The target was cerato-platanin, from Ceratocystis fimbriata f. sp. platani: VSISYDPIYAADLSMGSVACSNGDHGLMAQYPTLGEVPGFPNVGGIPDIAGWDSPSCGTCWKVTIPNGNSIFIRGVDSGRGGFNVNPTAFTKLVGSTEAGRVDNVNYVQVDLSNCINGAN

The starting antibody Fv, numbered sequentially along each chain, was: VH: QVQLVQSGAEVKKPGASVKVSCKASGYTFTDDEIHWVRQAPGQGLEWMGYIYPGTGHTKYAQNFQDRVTMTRDTSISTAYMELSRLRSDDTAVYYCARHEHGPSGPPTFLYWGQGTTVTVSS VL: DIVMSQSPSSLSASVGDRVTITCKSSQSVYFQSQGINLLAWYQQKPGKSPKLLIYWASNRASGVPDRFSGSGSGTDFTLTISSLQPEDFATYYCQQSYRNYTFGQGTKLEIK

Predicted structure:
């Protein structure tokens, strides 16, 4: 899959604007804005969230790019078959936003503590 | 079905406050944000902010940050907007609108209240 | 805040005419991770609440006649009325929801 970034994933974004909003698996009742999600700014759309109220809402993923760098991303939105993350998280992983997108990333679900305690 | 019914017209003097109510029905009140938008006579629409009734979280437009308070009473499915330190240029129609969330709703203002006219005159 | 500029401020047209109204945003309102533009169009008649016409730049809201269409992406958007009807006299507003909520200043459409 690929990873890219989207400037919309800022701290003040309403959780109502993403797939993990209301519903049984949504995050909006706990975290009204994206900035309140434990793990911010390392958040975004992930492949396992297909749409609204996905059971994968709030799950944590280790994303590794071809050069071996990795980051923990907490899923809050649909990824449309990839990762689309906060620009700060993308820059931390890739070094800049100039590429816009990195292909052939590896990803694996990890324990949530990696996203919450290690928001890097 | 979905309905937003607002309180009646108000006439106020400069320096006073006004509190407009918006009673929601036909959906689960705590699921969706209630936004407030005003329109001065002959002017366009101006977004004021929102409240999320599920938690009481609010966000205000910068122009209103120090004068507006948005609250709700979930027991009667009612949102409130209070504007303080009124001045003549606060004369407007004040609307509440539902920002829908969920599987098929557009993330836009589909449902609006009927509007509440607030007149501020000396 | 994202400033929304509409053009023209007003126009007059005859029944049956094709009308276009433009809206420009001061920065992109494209939600690239979802492939949608967070841009809506509203119609407002005197004394009435605004009515949603178009959401996500090009999707007609339920019950909106197919003579209304929206197009554009990023910063430049157009509302088109393909065959103007007498009931279409109104003021039209664009609105972005990418960051906060801002409306264009409105376009008043008068029918000759």
């Amino acid at each position: 899959v690929s990873i890219s970034y989207d400037p919309i994933y800022a701290a003040d974004l309403s959780m109502g604007s993403v797939a993990c909003s209301n519903g049984d698996h949504g995050l909006m009742a706990q975290y009204p804005t994206l900035g309140e999600v434990p793990g911010f700014p390392n958040v975004g759309g992930i492949p396992d969230i297909a749409g609204w109220d996905s059971p994968s809402c709030g799950t944590c993923w280790k994303v590794t790019i071809p050069n071996g760098n990795s980051i923990f991303i907490r899923g809050v939105d649909s990824g449309r078959g990839g990762f689309n993350v906060n620009p700060t998280a993308f820059t931390k992983l890739v070094g800049s936003t100039e590429a816009g997108r990195v292909d052939n990333v590896n990803y694996v679900q990890v324990d949530l503590s990696n996203c919450i305690n290690g928001a890097n | 079905q979905v309905q937003l019914v607002q309180s009646g017209a108000e006439v106020k003097k400069p320096g006073a406050s006004v509190k407009v109510s918006c009673k929601a029905s036909g959906y689960t009140f705590t699921d969706d944000e209630i936004h407030w938008v005003r329109q001065a006579p002959g002017q366009g629409l101006e977004w004021m902010g929102y409240i999320y009734p599920g938690t009481g979280h609010t966000k205000y437009a910068q122009n209103f940050q120090d004068r507006v308070t948005m609250t709700r009473d979930t027991s009667i499915s009612t949102a409130y907007m209070e504007l303080s330190r009124l001045r003549s240029d606060d004369t407007a129609v004040y609307y509440c609108a539902r920002h829908e969330h969920g599987p098929s709703g557009p993330p836009t203002f589909l449902y609006w209240g009927q509007g509440t006219t607030v007149t501020v005159s000396s | 805040d994202i400033v929304m500029s509409q053009s023209p401020s007003s126009l007059s047209a005859s029944v049956g005419d094709r009308v276009t109204i433009t809206c420009k945003s001061s920065q992109s309102v494209y939600f690239q991770s979802q492939g949608i533009n967070l841009l809506a169009w509203y119609q407002q008649k005197p004394g009435k609440s605004p009515k949603l016409l178009i959401y996500w730049a090009s999707n007609r809201a339920s019950g909106v006649p197919d003579r209304f269409s929206g197009s554009g992406s990023g910063t430049d958007f157009t509302l088109t009325i393909s065959s103007l009807q007498p009931e279409d006299f109104a003021t039209y507003y664009c609105q972005q929801s990418y960051r906060n909520y801002t409306f264009g200043q409105g376009t008043k459409l008068e029918i000759k």

All structures and binding outcomes described here were predicted by computation, not measured.

## Trial 1

Heavy D31S with light Q32G and Q34R ranked far lower than the start, which remained the working design. In CDR-L1, light Gln34 had hydrogen-bonded to target Asp77 and Ser78; arginine bonded instead to the target's Ser17 backbone. Light Gly32 gave up packing against target Asp6. Either loss could have contributed.

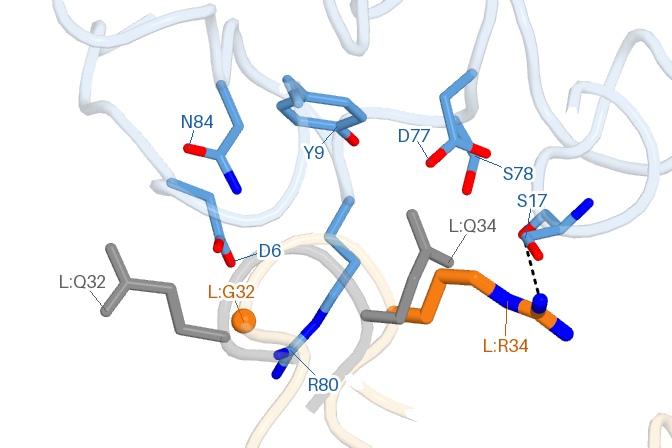
Light Q34R and Q32G near target Asp6, Ser17, Asp77 and Ser78, with old side chains gray, new ones orange and target residues blue. Throughout, dashed lines are the polar contacts of just the one model drawn; a bond that most other predictions lack is treated as absent in the text.

## Trial 2

Light Q34D alone had a strongly negative predicted effect. The complex could no longer be modelled reliably. Aspartate cannot donate hydrogen bonds as glutamine's amide does, and its charge was probably unwelcome beside target Asp77.

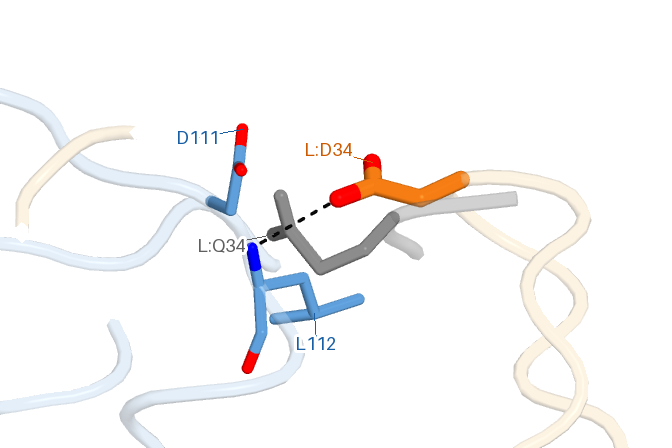
Light Q34D near target Asp111 and Leu112, with the old binder superimposed on the new pose.

## Trial 3

Light N59T ranked slightly higher and entered the working design. Neither residue at this CDR-L2 position touched the target consistently, so contacts did not explain the gain.

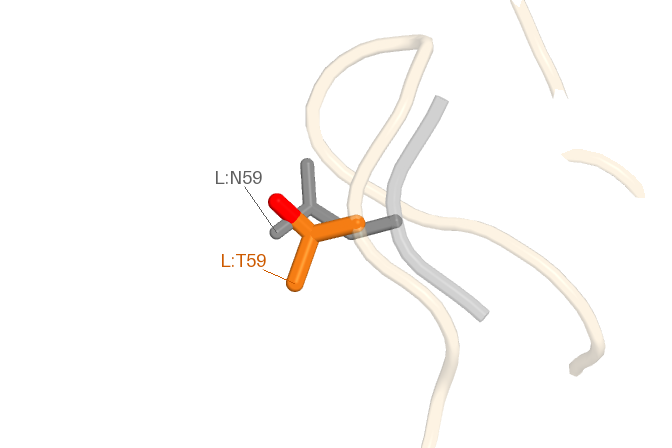
Light N59T, with no target residue close enough to draw.

## Trial 4

Heavy G105L and P107G with light F31Y were predicted to stabilize the complex and were kept. Light Phe31 had rested against target Ile8 and Tyr9. Tyrosine retained the Ile8 contact and added hydrogen bonds to target Asp77 and the Ser17 backbone. Its hydroxyl offered a plausible explanation, although the two CDR-H3 swaps, which made no lasting contact, could have altered their loop's shape.

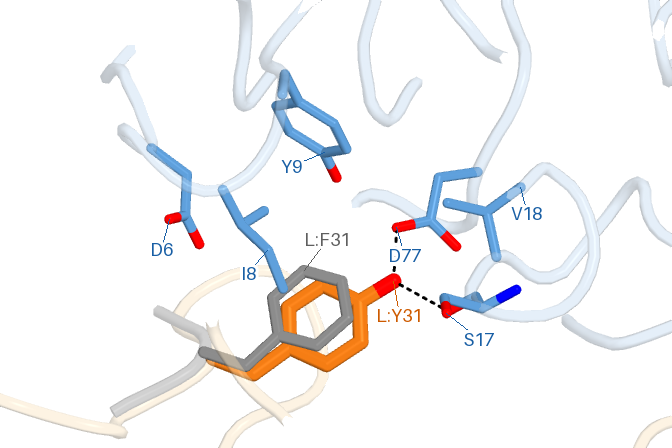
Light F31Y among target Ile8, Tyr9, Ser17 and Asp77.

## Trial 5

Heavy P103I left the ranking about level and was not kept. Proline and isoleucine both lay against target Trp52, suggesting that either nonpolar side chain suited its indole ring.

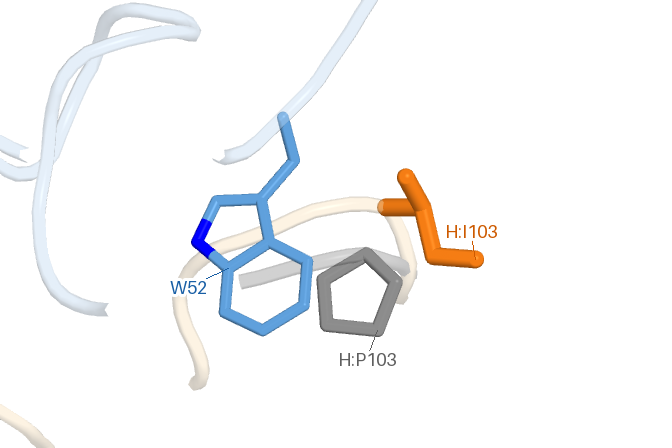
Heavy P103I beside target Trp52.

## Trial 6

Heavy H99L was expected to make little difference and was set aside. This CDR-H3 histidine had only grazed target Gly16 and Ser17, so little was apparently lost when leucine made no consistent contact.

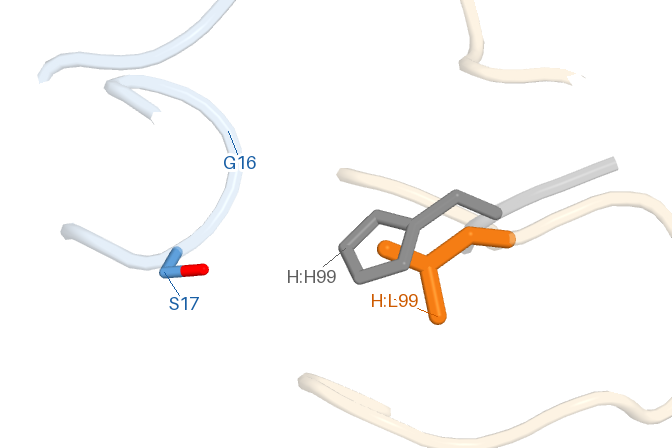
Heavy H99L near target Gly16 and Ser17.

## Trial 7

Heavy D32Y, H57K and L110V with light Q34Y had a roughly neutral predicted effect and were not adopted. Light Tyr34 preserved the hydrogen bond to target Asp77, packed against Ser78 and bonded to the Ala19 backbone. Heavy Lys57 gained a salt bridge to target Glu36, while heavy Tyr32 lost a hydrogen bond to target Asn22. Gains and losses may have cancelled.

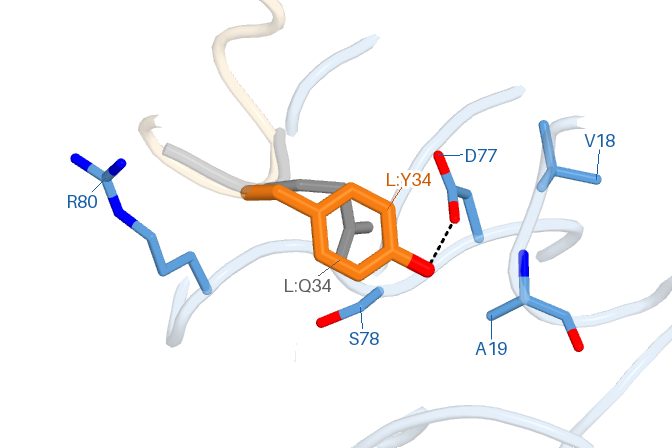
Light Q34Y beside target Ala19, Asp77 and Ser78.

## Trial 8

Heavy D31S, G54L and T55V with light Q32G ranked about even with the working design, which stayed unchanged. In CDR-H2, heavy Leu54 reached target Ala29 as heavy Val55 loosened its contact with target Pro32. Heavy Ser31 and light Gly32 kept their main-chain bonds to target Asn22 and Asp6, respectively. Their tolerance here pointed to light Q34R as the likely liability in trial 1.

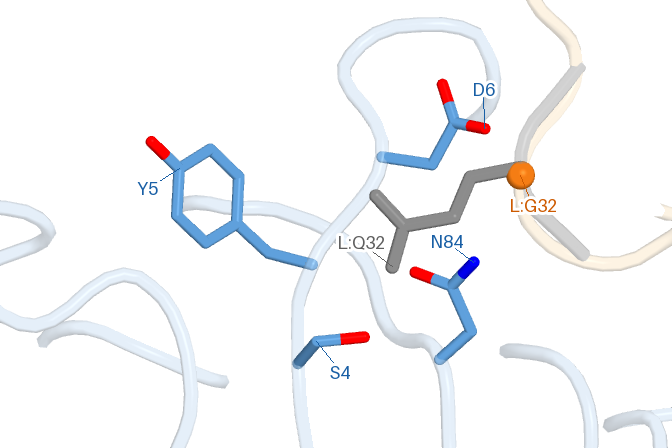
Light Q32G near target Ser4, Asp6 and Asn84.

## Trial 9

Heavy D31S and S104Y with light Q32I ranked better and were carried forward. Heavy Tyr104 leaned on target Trp52, where serine had made no regular contact. Light Ile32 traded glutamine's hydrogen bonds to target Ser4 and Asn84 for packing against Asp6 and a main-chain bond to Arg80. Added packing may have helped, but no swap was tested separately.

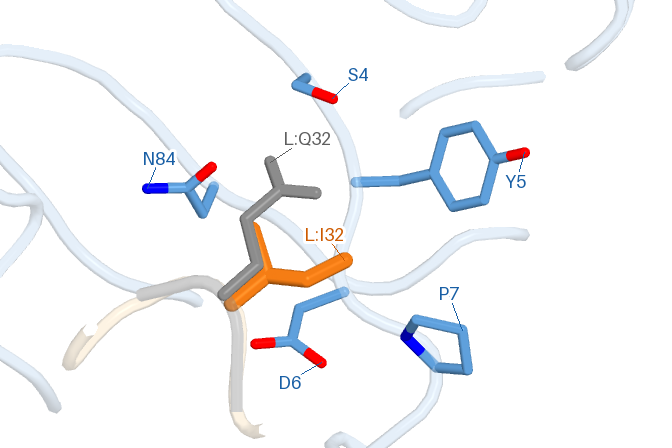
Light Q32I near target Ser4, Asp6 and Asn84.

## Trial 10

Heavy G107L produced no appreciable change in rank and was left out. Leucine brushed target Gly16 and Ser17, which glycine had not engaged. Other CDR-H3 contacts appeared, perhaps offset by lost CDR-H2 packing against target Pro32 and Thr33.

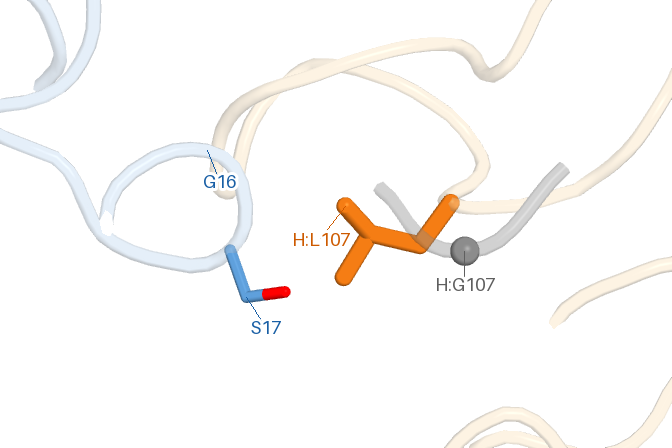
Heavy G107L beside target Gly16 and Ser17.

## Trial 11

Heavy K59L with light I32Q, L38V and Y98W was expected to hurt binding and was dropped. Heavy Leu59 could not replace lysine's salt bridge to target Asp12. Light Trp98, in CDR-L3, covered target Pro7 and Ile8 but lacked tyrosine's hydrogen bond to the Ile8 backbone. These polar losses were plausible causes, though neither was isolated.

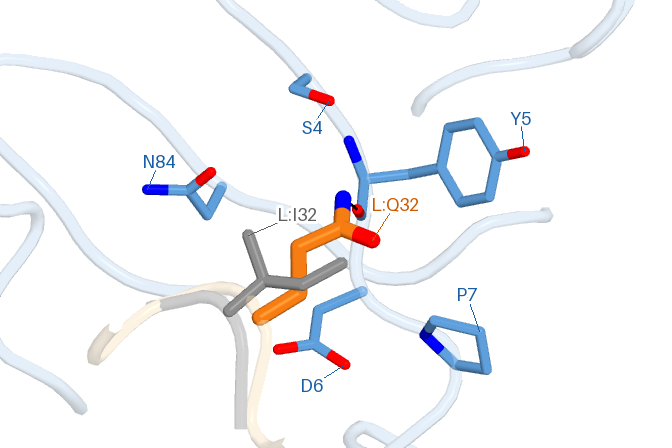
Light I32Q beside target Tyr5 and Asp6.

## Trial 12

Light Y31H alone was predicted to destabilize the complex greatly. Histidine still met target Ile8 and formed a hydrogen bond to Asp6, but the bonds to target Asp77 and the Ser17 backbone disappeared. The shorter side chain probably could not span the distance covered by tyrosine's ring and hydroxyl.

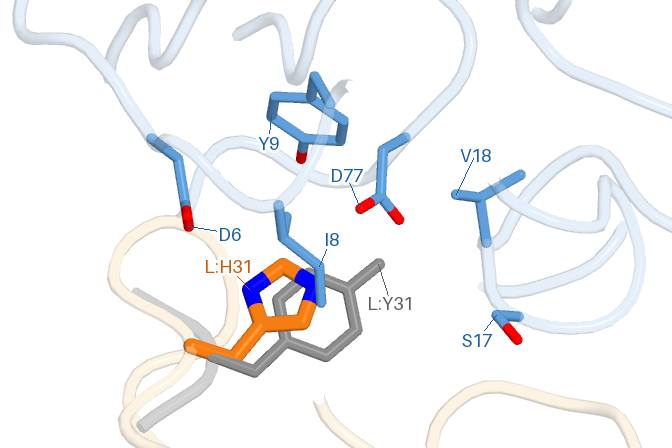
Light Y31H among target Asp6, Ile8, Ser17 and Asp77.

## Trial 13

For heavy D32Y, P106Q and G107L with light T59N, the predicted effect was positive. All joined the working design, undoing the swap from trial 3. Heavy Leu107 now packed against target Ser17, while the other new residues made little or no contact. Nearby, heavy His101 gained packing against target Asn22, and heavy Tyr104 left target Trp52. Since G107L alone had been neutral, the benefit appeared to require one or more of its companions.

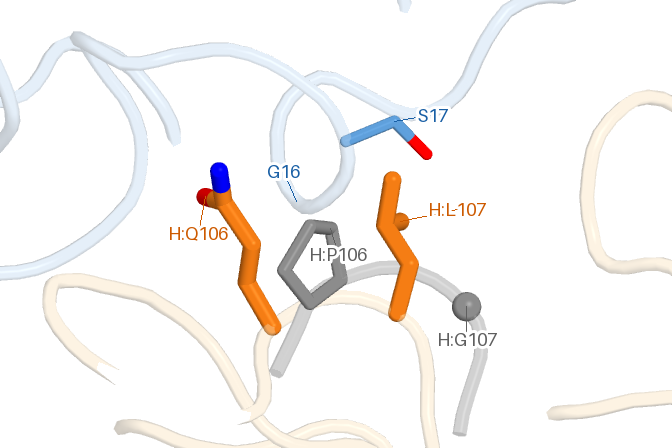
Heavy G107L and P106Q near target Gly16 and Ser17.

## Trial 14

Heavy Y50S, Y52K and L107F with light I32K ranked far worse. Heavy Tyr52 had rested on target Met28, whereas lysine lay against target Ser14 and Pro32. Heavy Glu33 also lost its Met28 contact, while heavy Phe107 stayed on target Ser17. Removing aromatic cover from the nonpolar methionine may have been costly, although the other swaps could have shared responsibility.

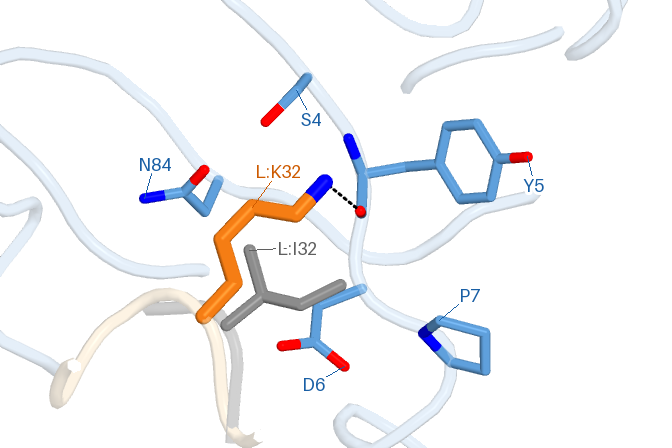
Light I32K near target Tyr5, Asp6 and Asn84.

## Trial 15

Heavy S31M, H101R and L107Y with light S33Y were expected to hurt binding severely. No dependable arrangement of the complex emerged. Previously, heavy His101 had fitted against target Gly16, Asn22 and Met28, and light Ser33 had hydrogen-bonded to target Asp6 and Tyr9. Every replacement was larger, so crowding was a possible cause.

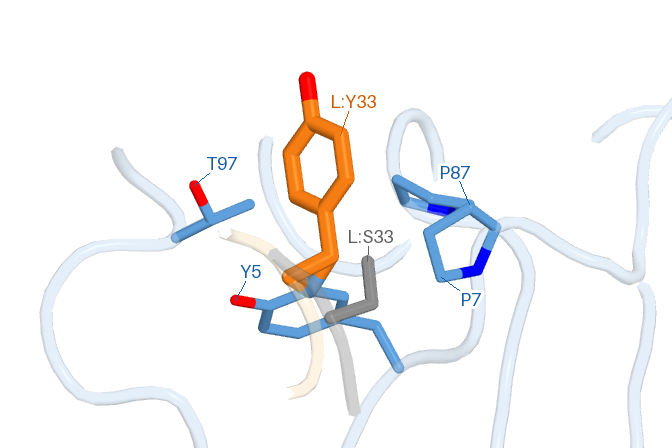
Light S33Y near target Tyr5, Pro7, Pro87 and Thr97, with the old binder superimposed on the new pose.

## Trial 16

Heavy Y32L and H57N with light Q34W ranked lower. Light Trp34 kept the hydrogen bond to target Asp77 and replaced the one to Ser78 with packing against Ala19, Gly51 and Ser78. However, heavy Asn57 lacked histidine's contact with target Thr33, and heavy His101 withdrew from target Gly16 and Asn22. These losses may have outweighed the new packing.

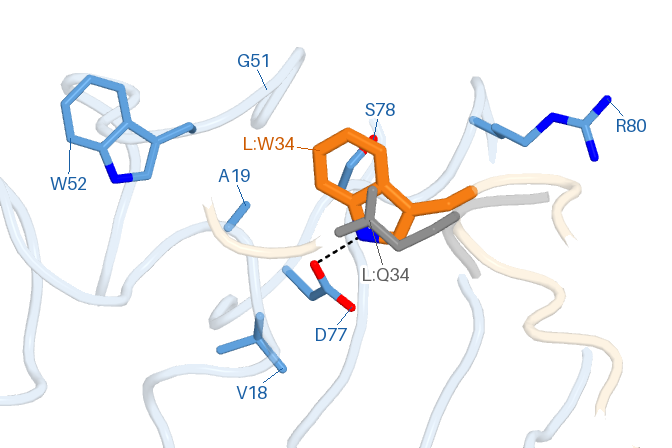
Light Q34W among target Ala19, Gly51, Asp77 and Ser78.

## Trial 17

Heavy T55W, H99S and H101S with light G35E had a negative predicted effect. Heavy Trp55 extended threonine's contacts to target Gln30, and light Glu35 formed a salt bridge with target Arg80. Heavy Ser101 kept the bond to the target's Gly16 backbone but lost histidine's packing against Gly16, Asn22 and Met28. The ring may have mattered more than the additions.

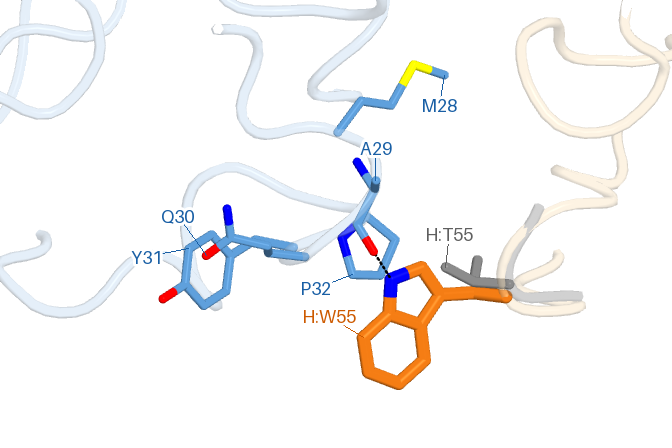
Heavy T55W beside target Ala29, Gln30 and Pro32.

## The resulting design

The working design from trial 13 was the best overall and ranked far higher than the start. It carried heavy D31S, D32Y, S104Y, G105L, P106Q and P107L, with light F31Y and Q32I.

Its sequence was: VH: QVQLVQSGAEVKKPGASVKVSCKASGYTFTSYEIHWVRQAPGQGLEWMGYIYPGTGHTKYAQNFQDRVTMTRDTSISTAYMELSRLRSDDTAVYYCARHEHGPYLQLTFLYWGQGTTVTVSS VL: DIVMSQSPSSLSASVGDRVTITCKSSQSVYYISQGINLLAWYQQKPGKSPKLLIYWASNRASGVPDRFSGSGSGTDFTLTISSLQPEDFATYYCQQSYRNYTFGQGTKLEIK

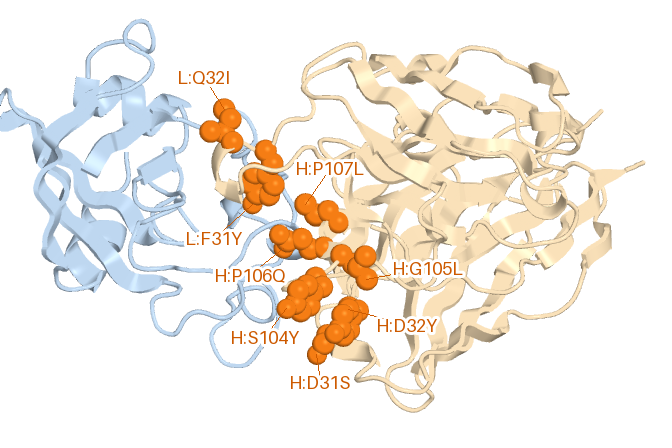
The whole final complex, with the target pale blue, the binder pale orange and side chains that differ from the start as orange spheres.

## What the target asked of a binder

On the light chain, the predictions favored uncharged hydrogen-bonding side chains facing the target's acidic Asp6 and Asp77. Single swaps gave the clearest support to light Tyr31, which linked target Ile8, Ser17 and Asp77, and light Gln34, which bonded to target Asp77 and Ser78. Grouped swaps suggested that light position 34 also tolerated tyrosine, and supported a small light Ser33, light Ile32 against target Asp6 and light Tyr98 against target Ile8.

On the heavy chain, again from grouped swaps, the predictions favored aromatic Tyr52 against target Met28, positively charged Lys59 opposite target Asp12, and the His101 ring against target Gly16, Asn22 and Met28. Heavy position 103 accepted either proline or isoleucine beside target Trp52.

The predictions argued against either charge at light position 34, histidine at light position 31 and, less certainly, extra bulk at light position 33 or heavy position 101. New contacts were generally not expected to help when established ones were lost along the way.